# Shaping an antibody interface against ribosomal protein bL28

A surface that mixes charged, polar and hydrophobic side chains poses a difficult chemical problem: a binder must cover the nonpolar patches while compensating the polar groups it strips of water. The site considered here, on large ribosomal subunit protein bL28 from Rickettsia akari, is such a surface, and the binder is an antibody Fv. All structures and binding effects described here are computed, not measured.

Target sequence: MSRKCELTGVGVLYGNNVSHSQRKTRRRFEPNLRSVKFTSDITAGKYRLSVNARCISSVEKAGGFDAYILQADDNVLSSNARAIKKKIIQTKTAKSL

Starting design: VH: EVQLVQSGAEVKKPGASVKVSCKASGYTFEKYKIHWVRQAPGQGLEWIGYILPKYDFITYARKFQGRVTMTADTSTSTVYMELSSLRSEDTAVYYCARNGGPSSPPLAYWGQGTLVTVSS VL: DVQVTQSPSSLSASVGDRVTITCRSSQSFLRYSGKNYISWYLHKPGKAPQLLIYEVSNRASGVPDRFSGSGSGTDFTLTISSLQPEDFATYYCQQFVGGLTTFGQGTKVEIK

The two are predicted to dock like this:
Amino acid sequence: MSRKCELTGVGVLYGNNVSHSQRKTRRRFEPNLRSVKFTSDITAGKYRLSVNARCISSVEKAGGFDAYILQADDNVLSSNARAIKKKIIQTKTAKSL
Amino acid sequence: EVQLVQSGAEVKKPGASVKVSCKASGYTFEKYKIHWVRQAPGQGLEWIGYILPKYDFITYARKFQGRVTMTADTSTSTVYMELSSLRSEDTAVYYCARNGGPSSPPLAYWGQGTLVTVSS
Amino acid sequence: DVQVTQSPSSLSASVGDRVTITCRSSQSFLRYSGKNYISWYLHKPGKAPQLLIYEVSNRASGVPDRFSGSGSGTDFTLTISSLQPEDFATYYCQQFVGGLTTFGQGTKVEIK
């Protein structure tokens, strides 16, 4: 089972330590994932996501969790993150009516 | 190349509204915030807010909350900033500006500015 | 509200001088990382502002290496190591915190 950052899609990386003898060594580079609770100002909800440590600063640079997830491409988001994004959009649309 | 082209100068009376446009080109319009910044004569730069055109996600500076409305038209790649209940102290050059990237706070690209004059 | 204070408000200098401008924030930290998102801009009359420095110390594309930024906590500095004729302008620092942008009041650099 591969673990991936729920916001960027970054997962397990494999590299080779190939020597002069052409022997393959498979090295598993586990992503440095953290369980982080993000707050949406739009839904007033809190959402736990397993994310790359770099995502914390990326969310800050975007101006908060709502701004970040609305800008993010759906294809890099986890199914959990896409569900949260949909809830944020639905809540925002309902408040505009 | 990224370009932001603003509408022309406006002269308004106190109590009126003004709507300034900013037409964007050279990038994927929906994916980047457009900020609005003004400078009154003899004053410094003052941030008004931003809009992310995708989903019309908006943040206003507290000072302008209630008087400013930002909108975006994806079909024309244009954002609008409307300021209501104008006063003489709203006389300023109004700039639109874009972030360098979606998770990039600095304002890397700027429009040419729009002079708005409020006089009785 | 977060406030950002620049000093000095103005200065006079000659071509070739080393110029230092400081920026002090009344508050510093974003909730998640504690990082500081300070940028510096150059602004000349009749022109749009130009980004010089972002994230405290990174030069924007095309910005000469005589411009440098430093600082931490609440205190940040823009340095021009050898002032050139085109550098006479007003300089602004800008803090980004929690989705909000705040500019300092500006520092006018004038020819002596």

Binder residues are marked HC (heavy chain) or LC (light chain), and unmarked residues belong to the target. Numbering runs sequentially along each chain and follows no antibody scheme.

In the starting model, HC Y55 and HC F57 lie against a patch that includes I42, L70 and I89, while the light chain gathers around E60 and K61. Each trial makes one swap in the current lead, the best design up to that point, and is judged against it.

## CDR-H1 and CDR-H2 against the helices

The first trial tests HC K33→Y, and modelled binding drops. The lysine hydrogen-bonds to the backbone of A62, whereas the tyrosine bonds to the backbone of A67 and rests against A67 and Q71. New contacts form nearby, but HC L52 leaves Q71 and HC F57 leaves D66. In this setting the rearrangement appears to cost more than it returns, and the lysine stays.

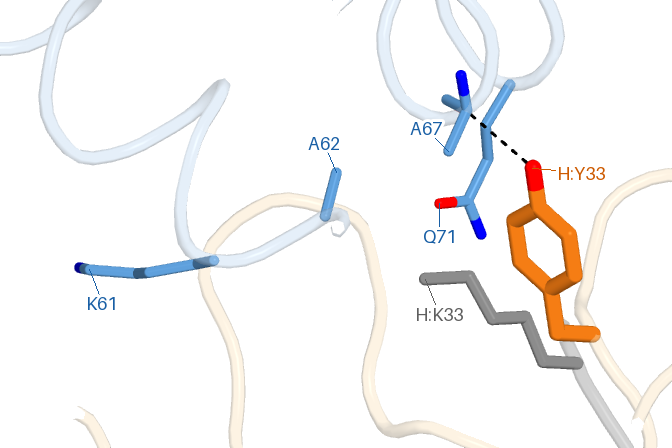
HC K33→Y near K61, A62, A67 and Q71, with the old side chain in gray, the new one in orange and target residues in blue. In every panel, a dashed line is a polar contact in that particular model; some don't hold up in repeat predictions, and the text doesn't count them.

Carrying HC D56→S, the binder is essentially unchanged in predicted binding. Both residues hydrogen-bond to K92 through their own backbone, which probably makes the side chain dispensable. Elsewhere, a salt bridge forms between LC R31 and D41 as that between HC K31 and D73 is lost. The swap is not retained.

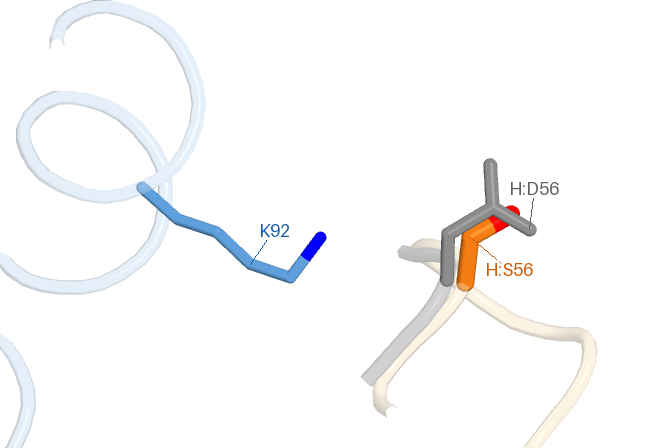
HC D56→S beside target residue K92.

## CDR-L1 and CDR-H3 around E60 and K61

For the LC Y32→I variant, the prediction is that it binds about as well as the current lead. The tyrosine spans F38, I56 and E60; the smaller isoleucine packs only against I56 but keeps the main-chain hydrogen bond to E60. New packing of LC R31 against E60 may offset the loss. The tyrosine remains.

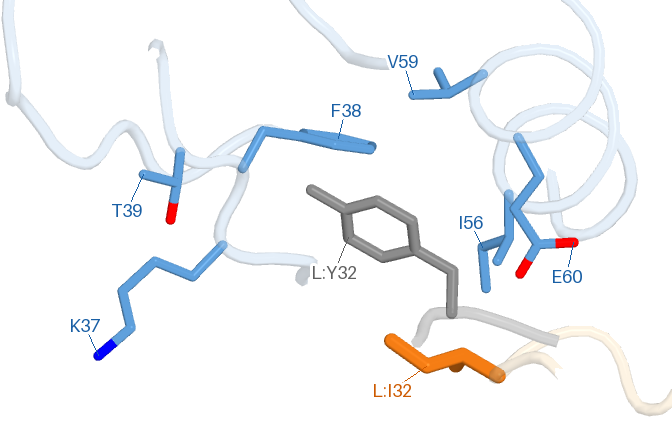
LC Y32→I among K37, F38, T39, I56, V59 and E60.

Predicted affinity for the HC P105→D variant goes down sharply. The proline lies against K61, but with aspartate the binder cannot be placed reliably on the target. Although an acid beside a lysine looks attractive, proline also restrains the loop and offers a nonpolar face, and either property may matter here. The swap is discarded.

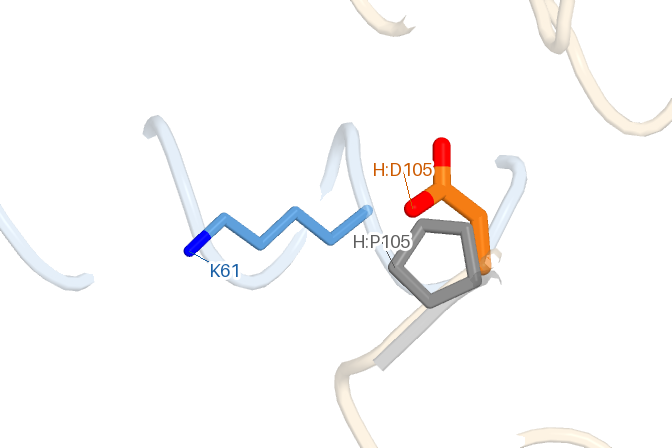
HC P105→D with target residue K61.

Should the binder carry LC S33→Y, its affinity is expected to fall steeply. The serine hydrogen-bonds to E60 through both backbone and hydroxyl, while the tyrosine variant yields no trustworthy arrangement of the complex. A bulky ring plausibly cannot reproduce that short-range geometry, and the serine is kept.

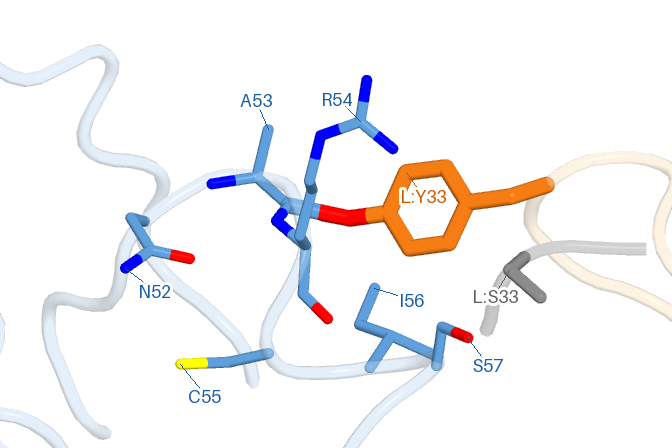
LC S33→Y, with the old binder laid onto the new pose and target residues N52 through S57 drawn.

In the HC S103→F variant, predicted recognition of the target is improved over the current lead. The serine only grazes S58, K61, A62, Y68 and Q71, whereas the phenylalanine settles against Y68 and Q71. The backbone of HC K31 also gains a hydrogen bond to Q71. The ring seems to cover helical surface that serine is too small to use, and this variant becomes the current lead.

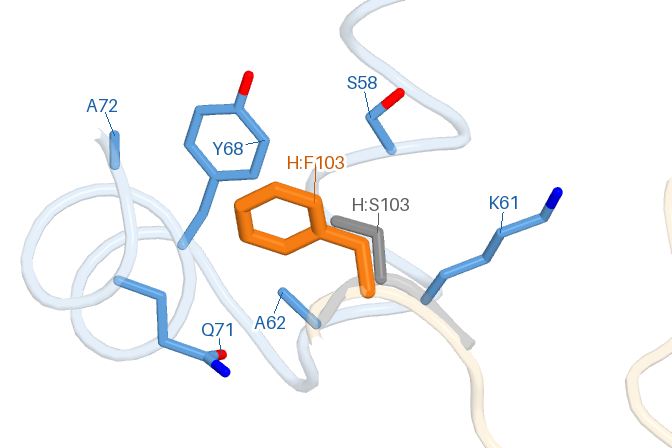
HC S103→F among S58, K61, A62, Y68, Q71 and A72.

## Loop positions facing K92, E60 to G63, and Q71

The next trial tests HC D56→W, and modelled binding holds steady. Tryptophan keeps the backbone hydrogen bond to K92 and adds no contact of its own. Since aspartate, serine and tryptophan fare alike, this position probably contributes through its main chain. The current lead is unchanged.

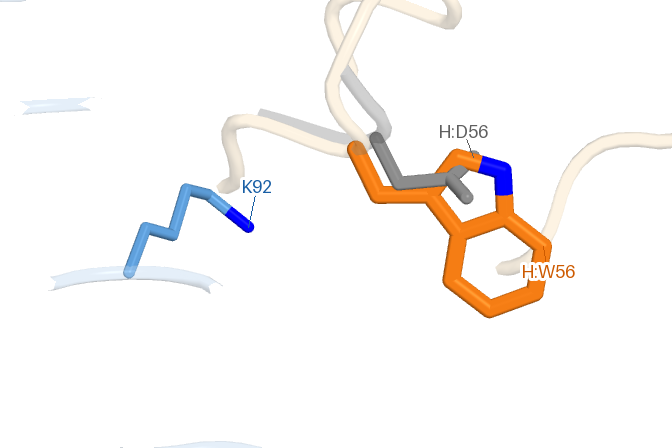
HC D56→W beside target residue K92.

With LC R31→K, the binder is predicted to match the current lead. The arginine leans on E60, which the lysine scarcely reaches, while LC Y32 picks up packing against V36 and E60. The charge is conserved and the contacts seem merely to be redistributed, so the arginine stays.

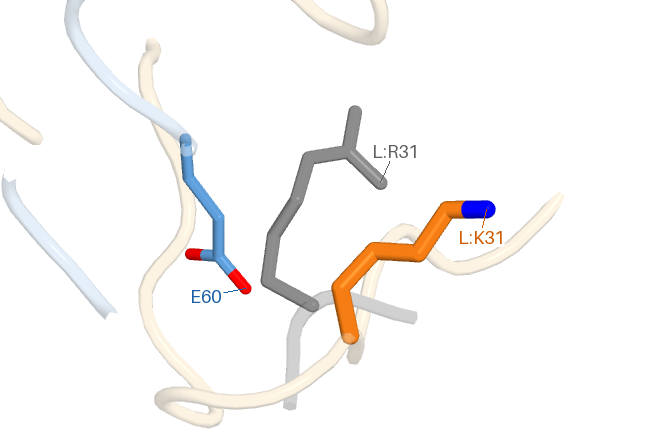
LC R31→K beside target residue E60.

The HC S104→E variant is computed to bind the target about the same. Glutamate turns a glancing contact with K61 into a salt bridge, but the backbone bond from LC Y32 to E60 disappears, along with some packing elsewhere. Surface ion pairs often repay little more than the cost of desolvating their charges, which may apply here. The swap is not carried forward.

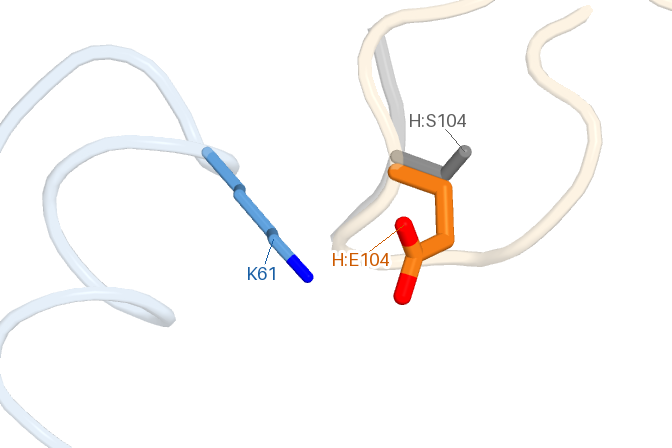
HC S104→E beside target residue K61.

Predicted affinity for the LC G98→Q variant stays about the same. Glycine and glutamine both merely brush G63, so the added amide apparently finds no partner, and the packing changes elsewhere run in both directions. The glycine remains.

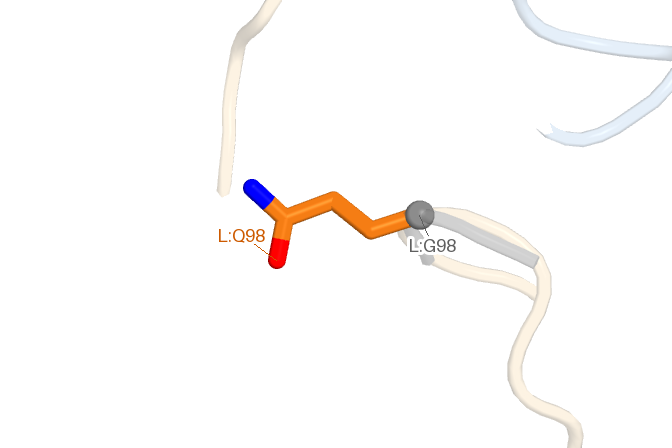
LC G98→Q, with no target residue close enough to be drawn.

Should the binder carry HC K31→Q, its affinity is predicted to fall. Both residues make the same backbone hydrogen bond to Q71, so the local contacts do not explain the result. The lysine pairs with D73 in the starting model, and some lingering attraction may be lost; HC F57 also comes away from K92. The lysine is kept.

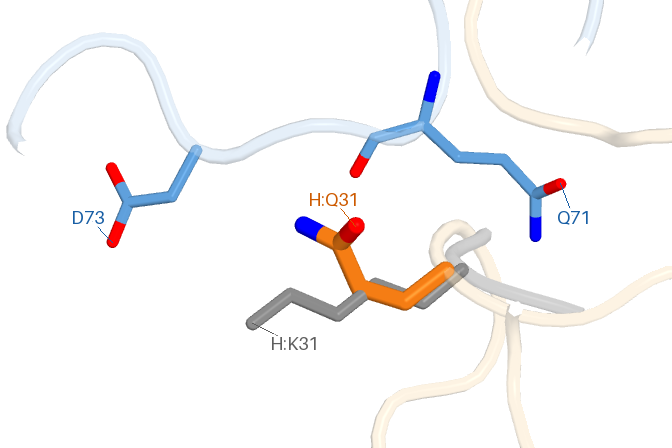
HC K31→Q near Q71 and D73.

## The face from G63 to A72

In the HC K33→Y variant, now made alongside HC F103, modelled recognition is improved over the current lead. The hydrogen bond to the A62 backbone gives way to packing against Q71, and the binder shifts on the target. Hydrogen bonds form from HC Y55 to K85, HC T59 to K92 and HC N99 to Q71, and HC K54 no longer sits near the like charge of K85, although HC Y55 loses its backbone bond to K92.

The same swap is unfavorable in the first trial, and the two backgrounds differ only at HC 103. Its value therefore depends on that residue, perhaps because the rings together seat the binder differently around Q71. This variant becomes the current lead.

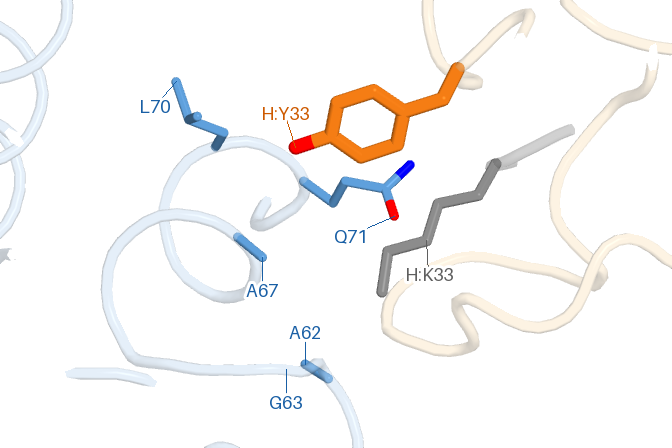
HC K33→Y among A62, G63, A67, L70 and Q71.

The following trial tests HC F103→Y, and computed binding drops. In the current lead, the phenylalanine lies against Y68, Q71 and A72 and bonds to Q71 through its backbone. Tyrosine retains Y68 and A72 but loses its hold on Q71. The hydroxyl may displace the ring or be costly to bury, and phenylalanine stays.

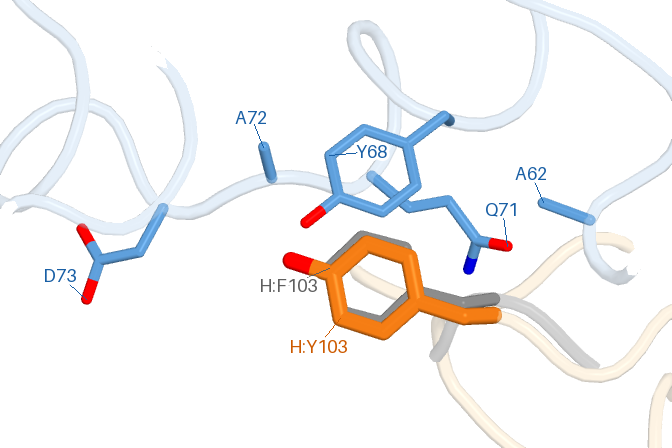
HC F103→Y among A62, Y68, Q71, A72 and D73.

Carrying HC Y33→A, the binder is severely impaired in predicted binding. Where the tyrosine meets Q71, alanine makes no lasting contact. The binder shifts, losing the bonds from HC K31 to Q71 and HC Y55 to K85, as well as the packing of HC F57 against K92. The ring thus appears to support the wider arrangement, and the swap is discarded.

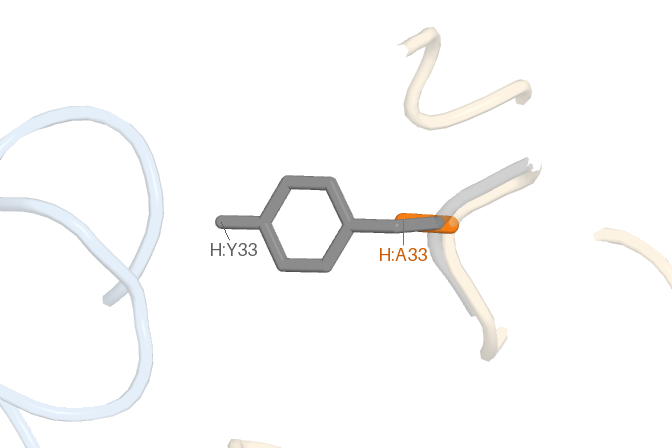
HC Y33→A, with the old binder laid onto the new pose and no target residue close enough to be drawn.

For the LC F96→I variant, the prediction is that it binds the target less well. Phenylalanine reaches A67, while isoleucine only skims G63. Gains elsewhere, including a main-chain bond between LC G99 and G63, do not compensate. The position seems to need the reach of a ring as well as hydrophobicity, and it keeps its phenylalanine.

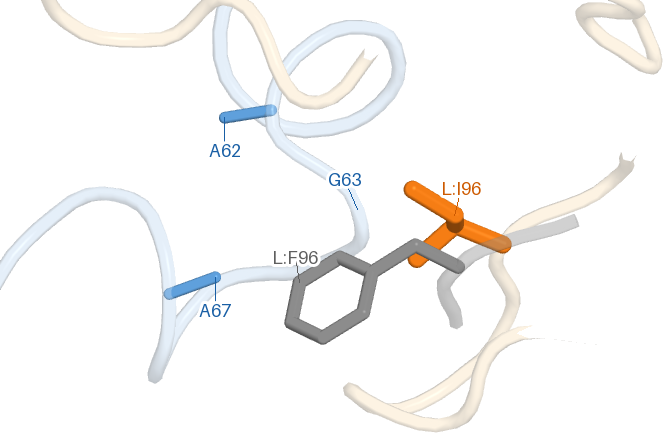
LC F96→I near A62, G63 and A67.

Predicted affinity for the HC Y33→F variant goes up slightly. Either ring rests against Q71, which suggests that the hydroxyl is unnecessary. HC P105 regains K61 and LC Y32 regains its backbone bond to E60, while HC K31 and HC F103 lose their backbone bonds to Q71. This exchange offers no clear cause for so small a gain, but the variant becomes the current lead.

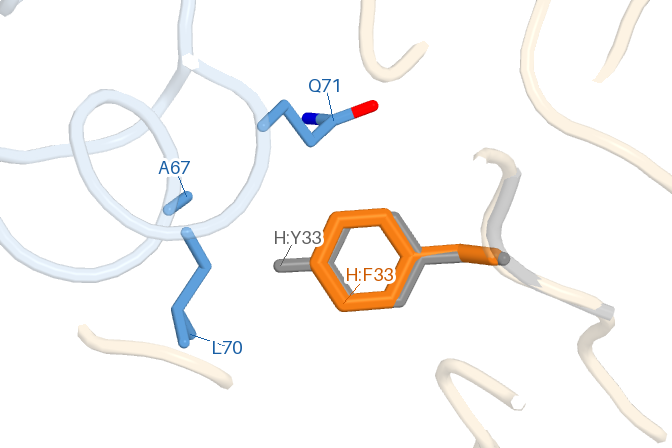
HC Y33→F near A67, L70 and Q71.

Should the binder carry HC F103→E, its affinity is expected to fall a long way. Glutamate abandons Y68, Q71 and A72 for a salt bridge with R54 and a hydrogen bond to S58. Meanwhile, HC Y55 loses its bond to K85, and HC I58 and HC T59 lose theirs to K92. The new polar contacts apparently cannot replace the ring and the arrangement it supports. The swap is rejected.

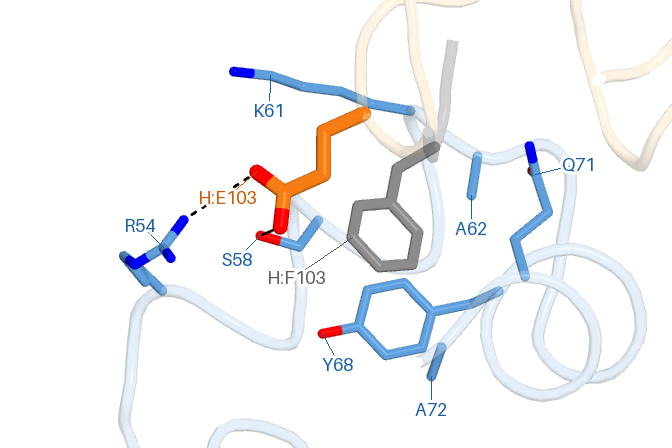
HC F103→E among R54, S58, K61, A62, Y68, Q71 and A72.

## CDR-L1 and the strand from K37 to T39

In the LC R31→Y variant, predicted recognition is about equal to that of the current lead. The arginine here forms a salt bridge with D41. Tyrosine instead lies along K37, F38 and T39, hydrogen-bonding to their backbones and to the T39 side chain. Its neighbor LC Y32 gives up a bond to the T39 backbone and its packing against E60, so gains and losses may cancel. The arginine remains.

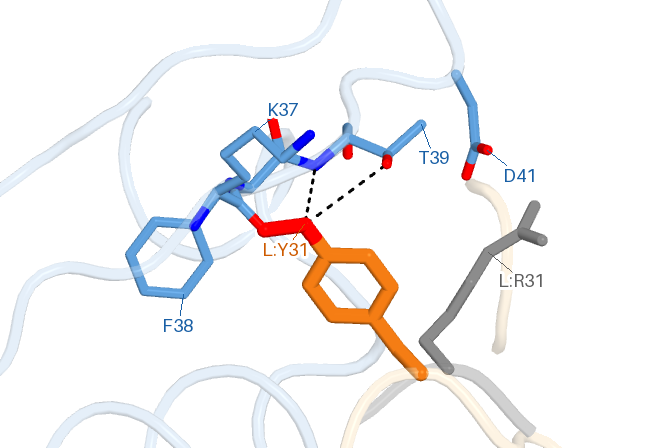
LC R31→Y beside K37, F38, T39 and D41.

## The interface as a whole

The best design overall carries HC K33→F + HC S103→F, the former reached by way of tyrosine. It is predicted to bind far better than the starting design, and its interface is modelled with confidence.

Final design: VH: EVQLVQSGAEVKKPGASVKVSCKASGYTFEKYFIHWVRQAPGQGLEWIGYILPKYDFITYARKFQGRVTMTADTSTSTVYMELSSLRSEDTAVYYCARNGGPFSPPLAYWGQGTLVTVSS VL: DVQVTQSPSSLSASVGDRVTITCRSSQSFLRYSGKNYISWYLHKPGKAPQLLIYEVSNRASGVPDRFSGSGSGTDFTLTISSLQPEDFATYYCQQFVGGLTTFGQGTKVEIK

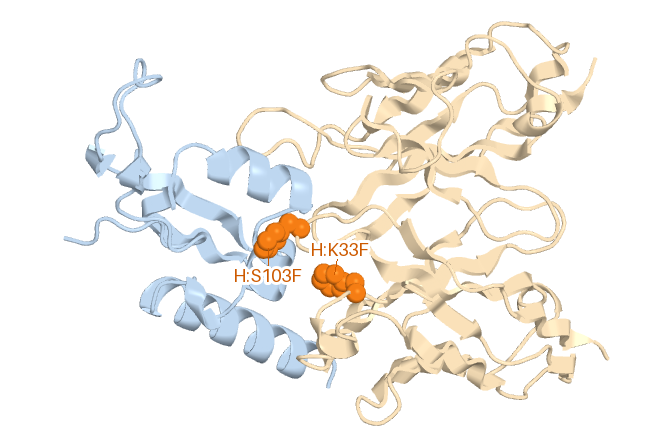
The whole final complex, with the target in pale blue, the binder in pale orange and the side chains that differ from the start as orange spheres.

The predictions favor aromatic rings around Q71. HC 103 does best with phenylalanine, which covers Y68, Q71 and A72. With that ring in place, HC 33 also favors an aromatic residue, phenylalanine slightly more than tyrosine. LC F96 extends the coverage to G63 and A67.

Around E60 and K61, the models favor keeping the small hydrogen-bonding LC S33 and the rigid HC P105, and at HC 31 they prefer lysine to glutamine. HC Y55 and HC F57 cover the patch at L70 and I89, though no trial tests them directly. HC 56, HC 104, LC 31, LC 32 and LC 98 tolerate the swaps tried without predicted benefit.

The changes to avoid, by the same predictions, are an acid at HC 103 or HC 105, a bulky ring at LC 33, an added hydroxyl on HC F103, and loss of the ring at HC 33 or LC 96. Although this site offers many charges, the computed gains come from well-placed rings, and a new salt bridge is no assurance of improvement.